# Binder changes against a PilZ domain-containing protein

## The target surface and the starting binder

The binder covers a patch formed mainly by neighboring strands of the target. I31, C50, V51, V52, I80, I84 and M113 give the patch a largely hydrophobic character, while R49, Q79, T81, Q82 and S83 add charge and polarity. Loop residues D33, A77, L78 and H110 lie around it. The exposed backbone of the target strands can also hydrogen-bond with a strand laid alongside.

The target is a PilZ domain-containing protein from *Methylococcus*; the sequence may be one domain of it. PilZ domains are widely known as receptors for the bacterial messenger cyclic di-GMP.

Target sequence: MSTKSVAAPEWATFCEEFSRQHRGWLVTTSIKDKLLAAENDMADVAEERCVVRDVRFRGLSFEPKDGSLSVSLGEGALQITQSIAEVTAIGLLEAGQGVHAGLRIDSTGHGAMILRFRAPARPERLDGLFTPWL

The starting binder is a 69-residue minibinder.

Starting binder sequence: MSEREIFEEILPTVLNALKNAKGITIELKVPKSPKFKKELYEEMKEFVRREGLNVEVKGNGKIKFFSPN

Modelled complex:
Amino acid sequence: MSTKSVAAPEWATFCEEFSRQHRGWLVTTSIKDKLLAAENDMADVAEERCVVRDVRFRGLSFEPKDGSLSVSLGEGALQITQSIAEVTAIGLLEAGQGVHAGLRIDSTGHGAMILRFRAPARPERLDGLFTPWL
Amino acid sequence: MSEREIFEEILPTVLNALKNAKGITIELKVPKSPKFKKELYEEMKEFVRREGLNVEVKGNGKIKFFSPN
């Protein structure tokens, strides 16, 4: 598993393309508190807490005006939006080159949002619509 | 899974996940059934009171949860 960083000027465009590439994929989302290490005790590890499991990914968006990112999830009558303020990093999680496993969104605050796809795969390629990110 | 079952499964998990997660907000769009909304509201009042989280009810059927900070 590796993480590919997305450059900050590209976050809004990345979110649009990522949304198109992964619409309908089953995703599990979680929140991870920032690890607080005591100087004399390094045993503590921030626990990842699941929010929703195996729901349809609908899309995500980044708003440059306030630096927030929103993830839209679900299908049918129950819809879920998860938002994280003051984004400082967006990382694409890859299980192998081009195999998208998920996304990690870090913030200035104490929370990180993690998306994990149930079945990591290469995004569909169709008439050159697939946009690789470097 | 029915809408009610999905919501009842998700609600406690969402509230537990937000306890210490500053800067993260979760918004649910609730089903429009009046009976379902009433039952949900009573469950939310109890859980929010116990957990010390903030809840904001939107007029368009959305419910927003976030940490007090």

In its modelled complex, two parts of the binder do most of the work. Helix 1 places E3 against the target's A77, I6 against L78, I10 against V52 and T13 against V51. After a short loop, strand 1 pairs with the target's strand: T25, E27 and K29 form backbone-to-backbone hydrogen bonds with S83, T81 and Q79. Between them, A21 and I24 meet I31, and I24 also reaches I84 and G111. Helix 2 and strand 2 lie mostly away from the target.

Structures and binding changes alike are computed, by a model that scores predicted interfaces; nothing here is measured. Each candidate is compared with the baseline, the best design so far, which is at first the starting binder.

## F7L

This candidate shortens an aromatic side chain on binder helix 1, replacing F7 with leucine. It is predicted to bind about as well as the baseline, which stays in place. Neither F7 nor L7 has a steady contact with the target. Exchanging one hydrophobic side chain for another outside the contact area probably leaves the interface little affected.

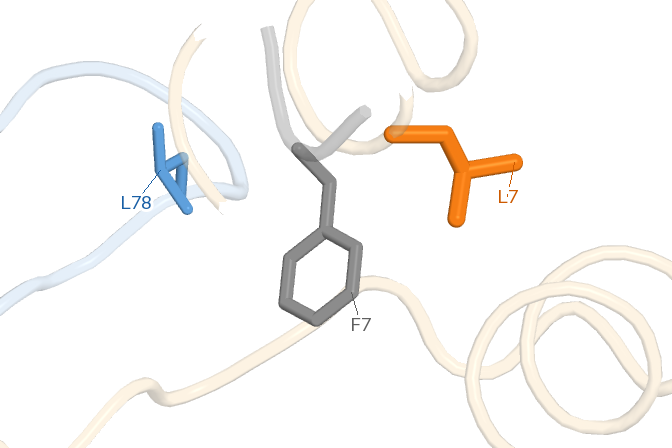
Close-up of F7L, with the old binder side chain in gray, the new one in orange and the target's L78 in blue. Dashes in these pictures mark polar contacts in a single prediction; only those that persist from model to model count as bonds in the text.

## I6V + I24V

Two binder isoleucines each lose one carbon here: I6 on helix 1 and I24 in the loop before strand 1. The score hardly moves, and the baseline is kept. I6 packs against the target's L78, a contact that V6 does not hold steadily. V24 keeps I31 and I84 but gives up G111. Valine is smaller yet still hydrophobic, which may be why the pair is tolerated.

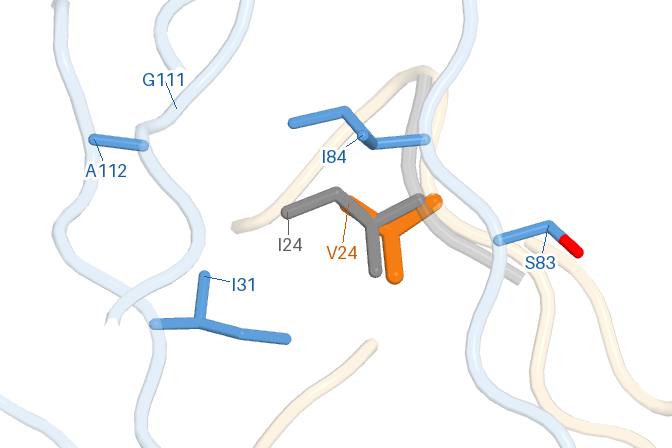
Close-up of I24V, with the target's I31, S83, I84, G111 and A112.

## I6L + L18P

Both changes fall on binder helix 1, at I6 and at L18 near its end. The candidate is predicted to bind worse, so the baseline remains. I6 rests on the target's L78 and L18 only grazes I31; with the two changes, the model no longer settles on a reliable arrangement. Proline fits poorly inside a helix, so L18P is a plausible cause, but the pair does not separate its effect from that of I6L.

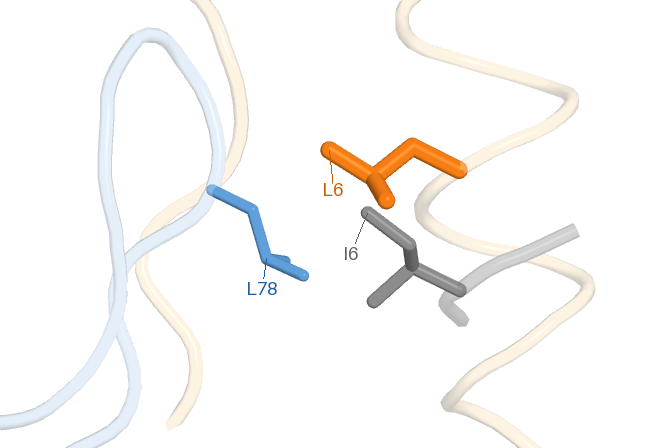
Close-up of I6L, with the target's L78.

## A21K + G23E

This candidate puts long, charged side chains at two small positions in the loop between the binder's helix 1 and strand 1. It is far inferior by the score and is set aside. A21 sits against the target's I31, while G23 shares a backbone-to-backbone hydrogen bond with A85. No dependable placement emerges for the new version. Large charged groups probably suit this tight, partly hydrophobic junction badly, though the two changes cannot be judged separately.

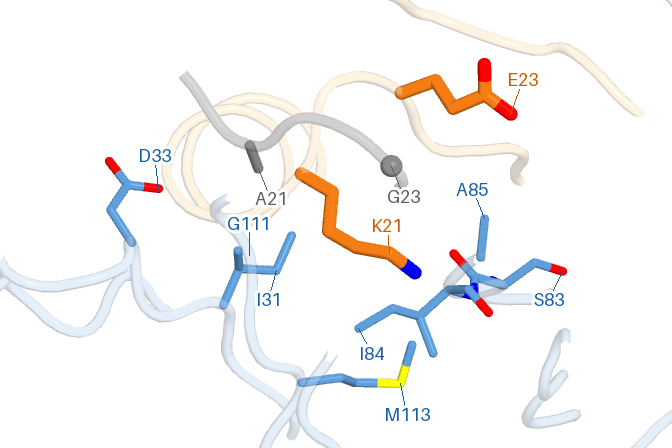
Close-up of A21K and G23E laid onto the earlier design's pose, with the target's I31, D33, S83, I84, A85, G111 and M113.

## F7Q + N20W

F7 on helix 1 becomes polar, and N20 at the end of that helix becomes a large aromatic residue. Predicted binding is essentially level with the baseline, which carries on unchanged. Q7, like F7, has no steady partner. N20 lightly touches the target's D33, R49 and H110, whereas W20 packs firmly on R49. The modelled pose shifts, however, and I26 loses its contact with V51, which may offset the gain.

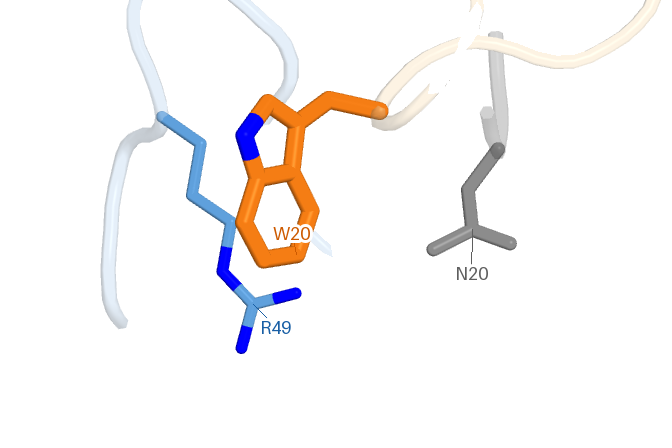
Close-up of N20W, with the old binder laid onto the new pose, and the target's R49.

## I10V

This single change trims I10, in the middle of binder helix 1, to valine. The result is no clear difference in predicted binding, and the baseline stands. I10 packs on the target's V52; V10 only brushes it. The smaller side chain probably reaches less far, but the loss of contact has no visible cost in the score.

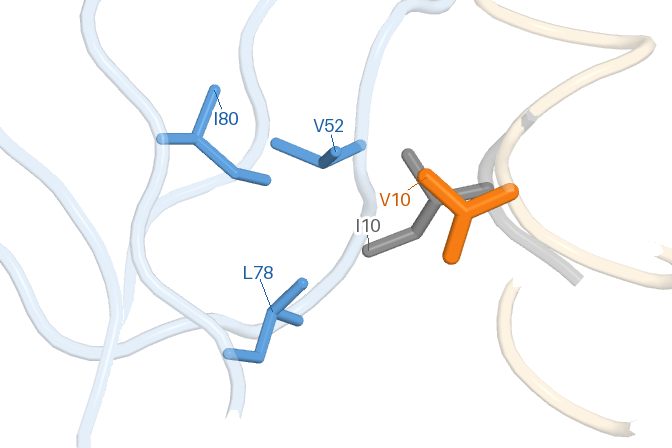
Close-up of I10V, with the target's V52, L78 and I80.

## K38E + V55R

K38 on binder helix 2 switches from positive to negative, and V55, in a loop, becomes a positively charged arginine. The candidate is predicted to bind better and becomes the new baseline. Neither position has a steady target contact before or after. Elsewhere, the backbone of K19 gains a hydrogen bond to the target's R49. The contacts do not show how such distant changes would produce this, or which of the two matters.

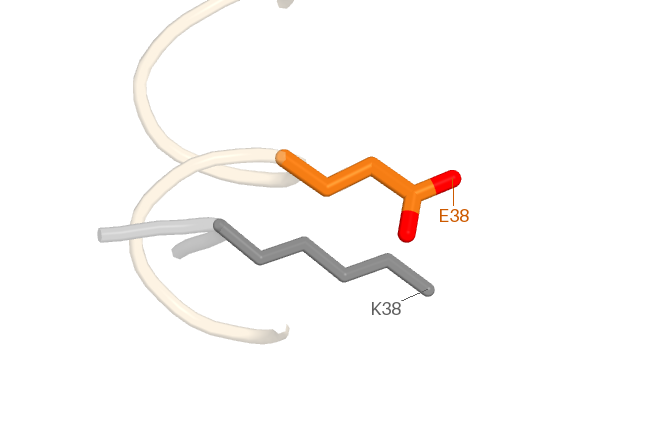
Close-up of K38E, with no target residue close enough to be drawn.

## N16K

On the new baseline, N16 of helix 1 is replaced by a longer, positively charged lysine. Predicted binding stays about even, so the change is not carried forward. Both N16 and K16 only skim the target's R49, although I26 newly packs on Q82. Since lysine and arginine carry the same charge, K16 has little reason to draw closer to R49.

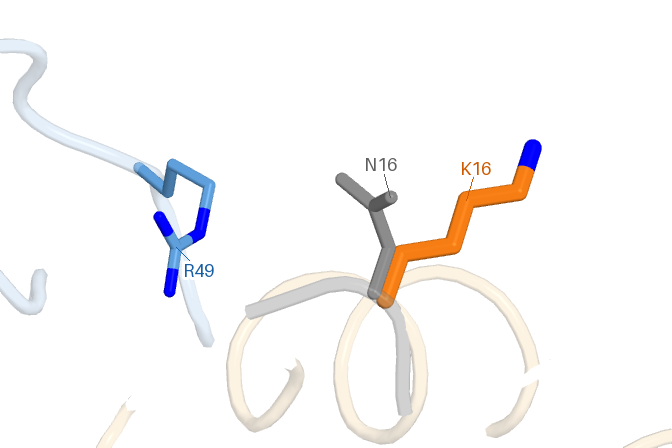
Close-up of N16K, with the target's R49.

## A17Q + T25S

A17 on helix 1 gains a longer polar side chain, and T25 on strand 1 becomes the smaller serine. This pair neither helps nor hurts appreciably by the score, and the baseline is retained. A17 packs on the target's R49 and V51; Q17 keeps V51 and meets R49 through a backbone hydrogen bond instead. S25 preserves the backbone pairing with S83. Around them, I6 gains A77, V14 gains V51 and I26 gains I80, while E3 loses A77, T13 loses V51 and I24 loses G111. These exchanges may roughly cancel.

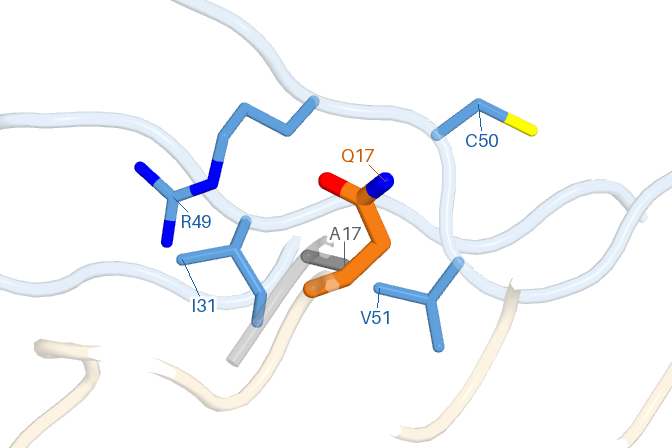
Close-up of A17Q, with the target's I31, R49, C50 and V51.

## V14A + N20D

V14 on helix 1 shrinks to alanine, and N20 at the helix end takes on a negative charge. The model again sees little change, leaving the baseline as it was. V14 barely meets the target's V51, while A14 packs on it. D20 keeps a faint touch on D33 but loses the one N20 had on R49. I6 gains A77 and A21 gains I31, whereas T13 gives up V51. Aspartate beside the like-charged D33 offers no obvious advantage.

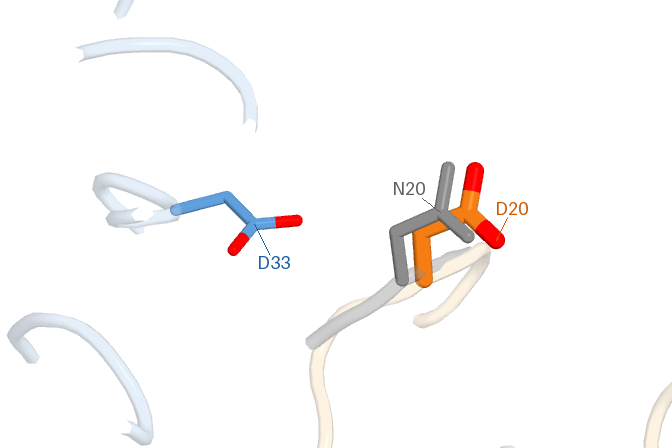
Close-up of N20D, with the target's D33.

## E3M + I10L

Two helix 1 positions change: E3 loses its charge, and I10 becomes a differently shaped hydrophobic residue of equal size. The pair is predicted to diminish binding, and the baseline is unchanged. E3 packs on the target's A77, but M3 finds no steady partner. I10 by now packs on L78; L10 spreads weak touches over V51, V52, L78 and I80. A21 gains I31, evidently without making up the difference. Looser packing at both positions may contribute.

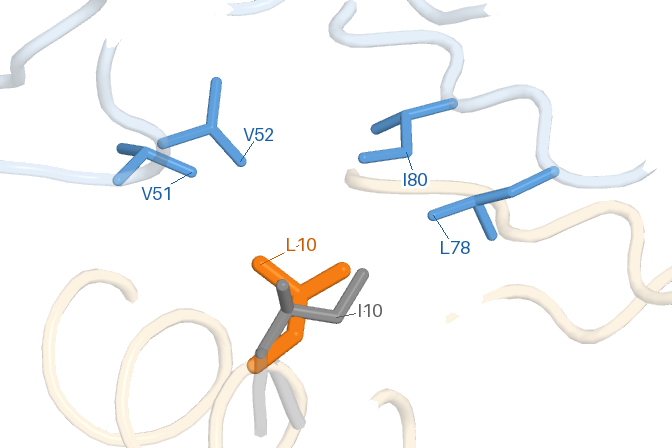
Close-up of I10L, with the target's V51, V52, L78 and I80.

## E43K

This change reverses a charge on binder helix 2, from glutamate to lysine. It is predicted to bind far better and becomes the new baseline. Residue 43 has no steady target contact in either form, but the modelled pose shifts. T13 and V14 now pack on the target's L78, and the N16 side chain hydrogen-bonds to the backbone of C50. E3 leaves A77, I6 leaves L78 and T13 leaves V51. The new arrangement may account for the gain, though the contacts do not reveal why K43 would favor it.

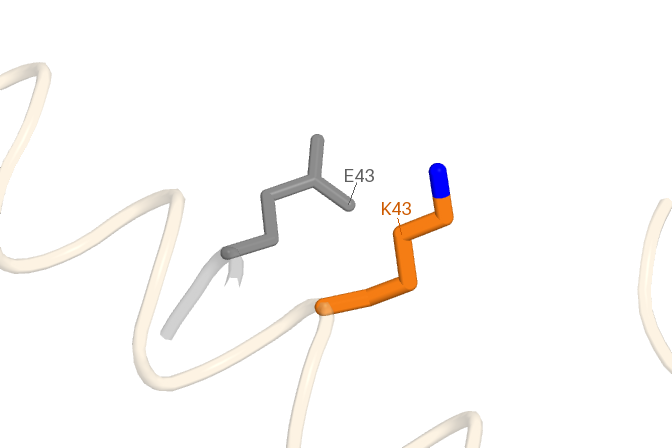
Close-up of E43K, with no target residue close enough to be drawn.

## N20W + K29M

N20 at the end of helix 1 becomes a large aromatic residue, and K29 on strand 1 loses its charge. The candidate is far worse by the score and is not adopted. In the current baseline, N20 packs on the target's R49 and V51, and its side chain hydrogen-bonds to the backbone of C50; W20 retains only R49. M29 keeps both the backbone pairing and the packing on Q79. The pose shifts: T13 and V14 leave L78, and N16 loses its bond to C50, while I6 regains L78, T13 regains V51 and G23 pairs with A85. Tryptophan cannot replace asparagine's polar role at C50, a likely part of the loss, but K29M may contribute too.

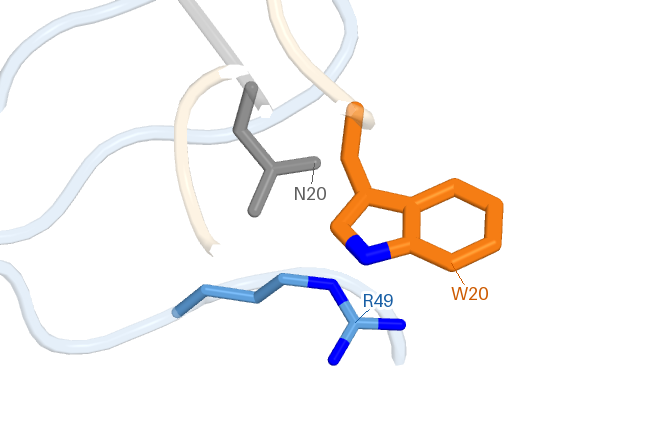
Close-up of N20W, with the old binder laid onto the new pose, and the target's R49.

## E42F

On helix 2, the charged E42 gives way to a bulky aromatic side chain. The candidate is predicted to bind worse, and the baseline holds. Residue 42 does not steadily contact the target in either version. I10 gains A77, and the backbones of N20 and K22 gain hydrogen bonds to R49, but V14 loses L78 and P31 loses A77. This mixture does not clearly explain the decline.

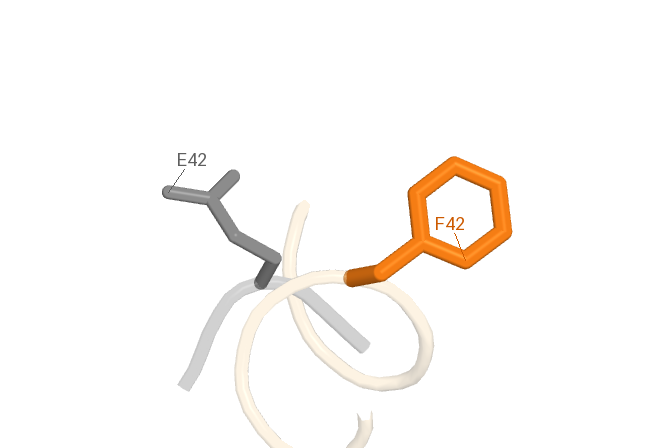
Close-up of E42F, with no target residue close enough to be drawn.

## A21G

Here the loop residue A21 is reduced to glycine, with nothing else altered. The change is inferior by the score, so it is not kept. A21 lightly touches the target's V51, and G21 lightly touches both I31 and V51. The larger differences lie elsewhere in a shifted pose: T13 and V14 lose L78, and I24 loses I31. M1 gains A77, K22 gains I31 and the backbone of N20 bonds to R49. The lost hydrophobic contacts probably outweigh these gains.

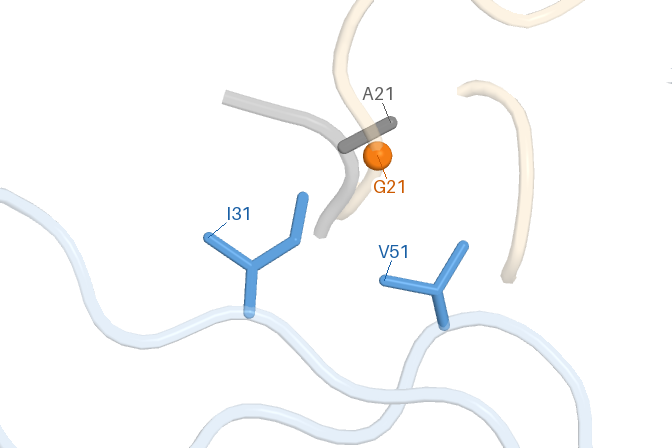
Close-up of A21G as a single change, with the target's I31 and V51.

## T13I

T13 on helix 1 is exchanged for isoleucine, which is larger and fully hydrophobic. Predicted binding is practically unchanged, and the baseline continues. Both side chains pack on the target's L78, while I10 also gains A77. Threonine already offers a methyl group to this hydrophobic neighbor, so isoleucine may add little.

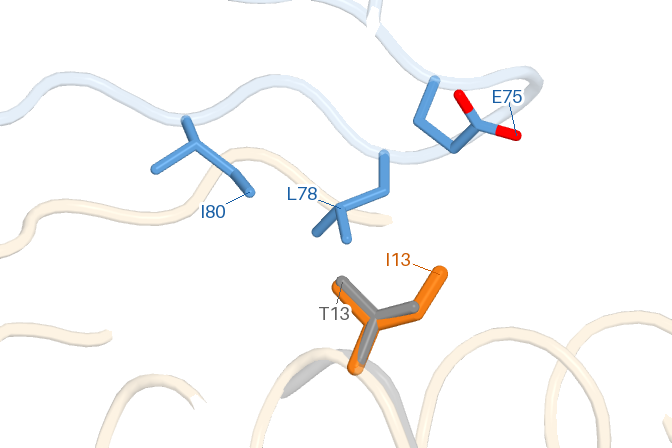
Close-up of T13I, with the target's E75, L78 and I80.

## K29Q

This candidate removes the positive charge from K29 on strand 1 by introducing glutamine. It is predicted to bind far worse and is rejected. The backbone pairing with the target's Q79 survives, but the side chain no longer packs there. The pose also shifts: T13 and V14 leave L78, and N16 loses its bond to C50. I6 returns to L78, T13 to V51, and the backbone of K19 bonds to R49. Glutamine is shorter and uncharged, so it probably cannot fill lysine's place.

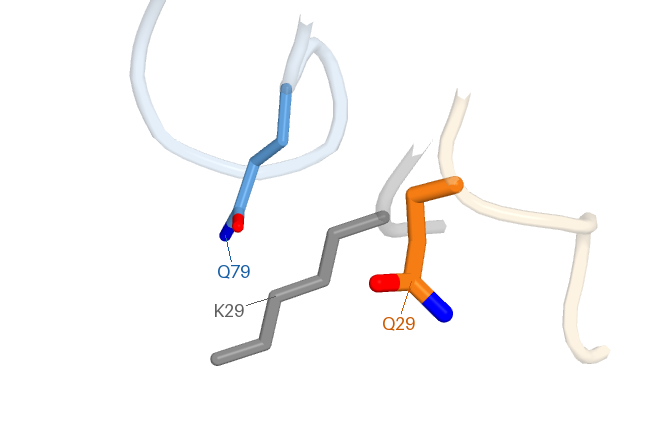
Close-up of K29Q, with the target's Q79.

## A21G + G59L

Glycine returns at loop position 21, now together with G59L, which adds a hydrophobic side chain on strand 2. The pair is predicted to boost binding and becomes the new baseline. G21 touches the target's V51 as lightly as A21 did, and L59 has no steady target contact. I24 gains S83, while I26 loses Q82. Since A21G alone scores worse, the improvement appears to depend on G59L, but the contacts do not show how.

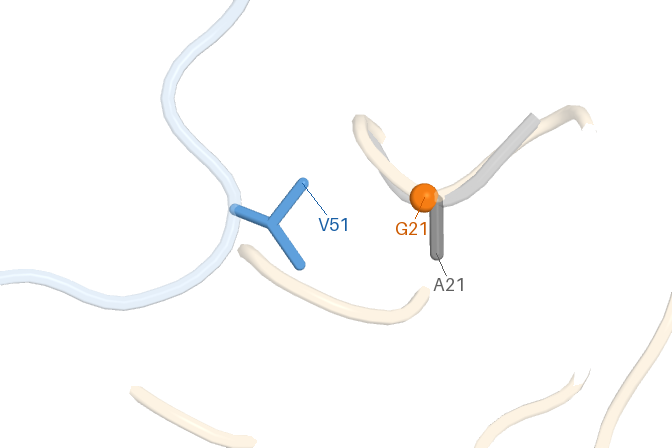
Close-up of A21G in the pair with G59L, with the target's V51.

## The overall best design

The last baseline is the overall best. It combines K38E, V55R, E43K, A21G and G59L, and is predicted to bind far better than the starting binder.

Final binder sequence: MSEREIFEEILPTVLNALKNGKGITIELKVPKSPKFKEELYEKMKEFVRREGLNREVKLNGKIKFFSPN

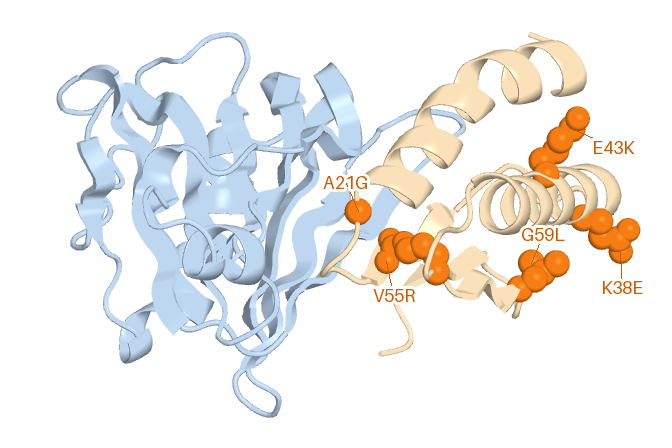
The whole final complex, with the target in pale blue, the binder in pale orange and the side chains that differ from the start as orange spheres.

## What this target wants from a binder

The predictions favor a helix and a strand working together. On helix 1, I10, T13 and V14 gather on the target's L78, with I6 beside A77. These positions call for modest, mostly hydrophobic side chains, and several substitutions are tolerated: I10V and T13I alone, and I6V and V14A within pairs. I6L and I10L appear only in losing pairs, so their own effects remain uncertain.

Near the helix end, asparagine suits positions 16 and 20, where the side chains hydrogen-bond to the target's C50 backbone in the final model. N16K and the pairs containing N20W or N20D were neutral before that arrangement appeared; N20W later fell in a far worse pair with K29M.

On strand 1, T25, E27 and K29 pair with the target's S83, T81 and Q79. Lysine is the favored residue at 29: glutamine alone is far worse, and methionine shares in a large loss. I24 should stay hydrophobic to cover I31 and I84, and valine is tolerated there in a pair. The loop beside it favors small residues, since A21K with G23E is strongly disfavored. Glycine at 21 is favored only alongside G59L.

Finally, positions away from the interface deserve attention. E43K gives a large predicted gain and E42F a loss, while K38E and V55R help as a pair, all without steady contacts of their own. The predictions therefore favor testing such positions individually rather than assuming they are neutral.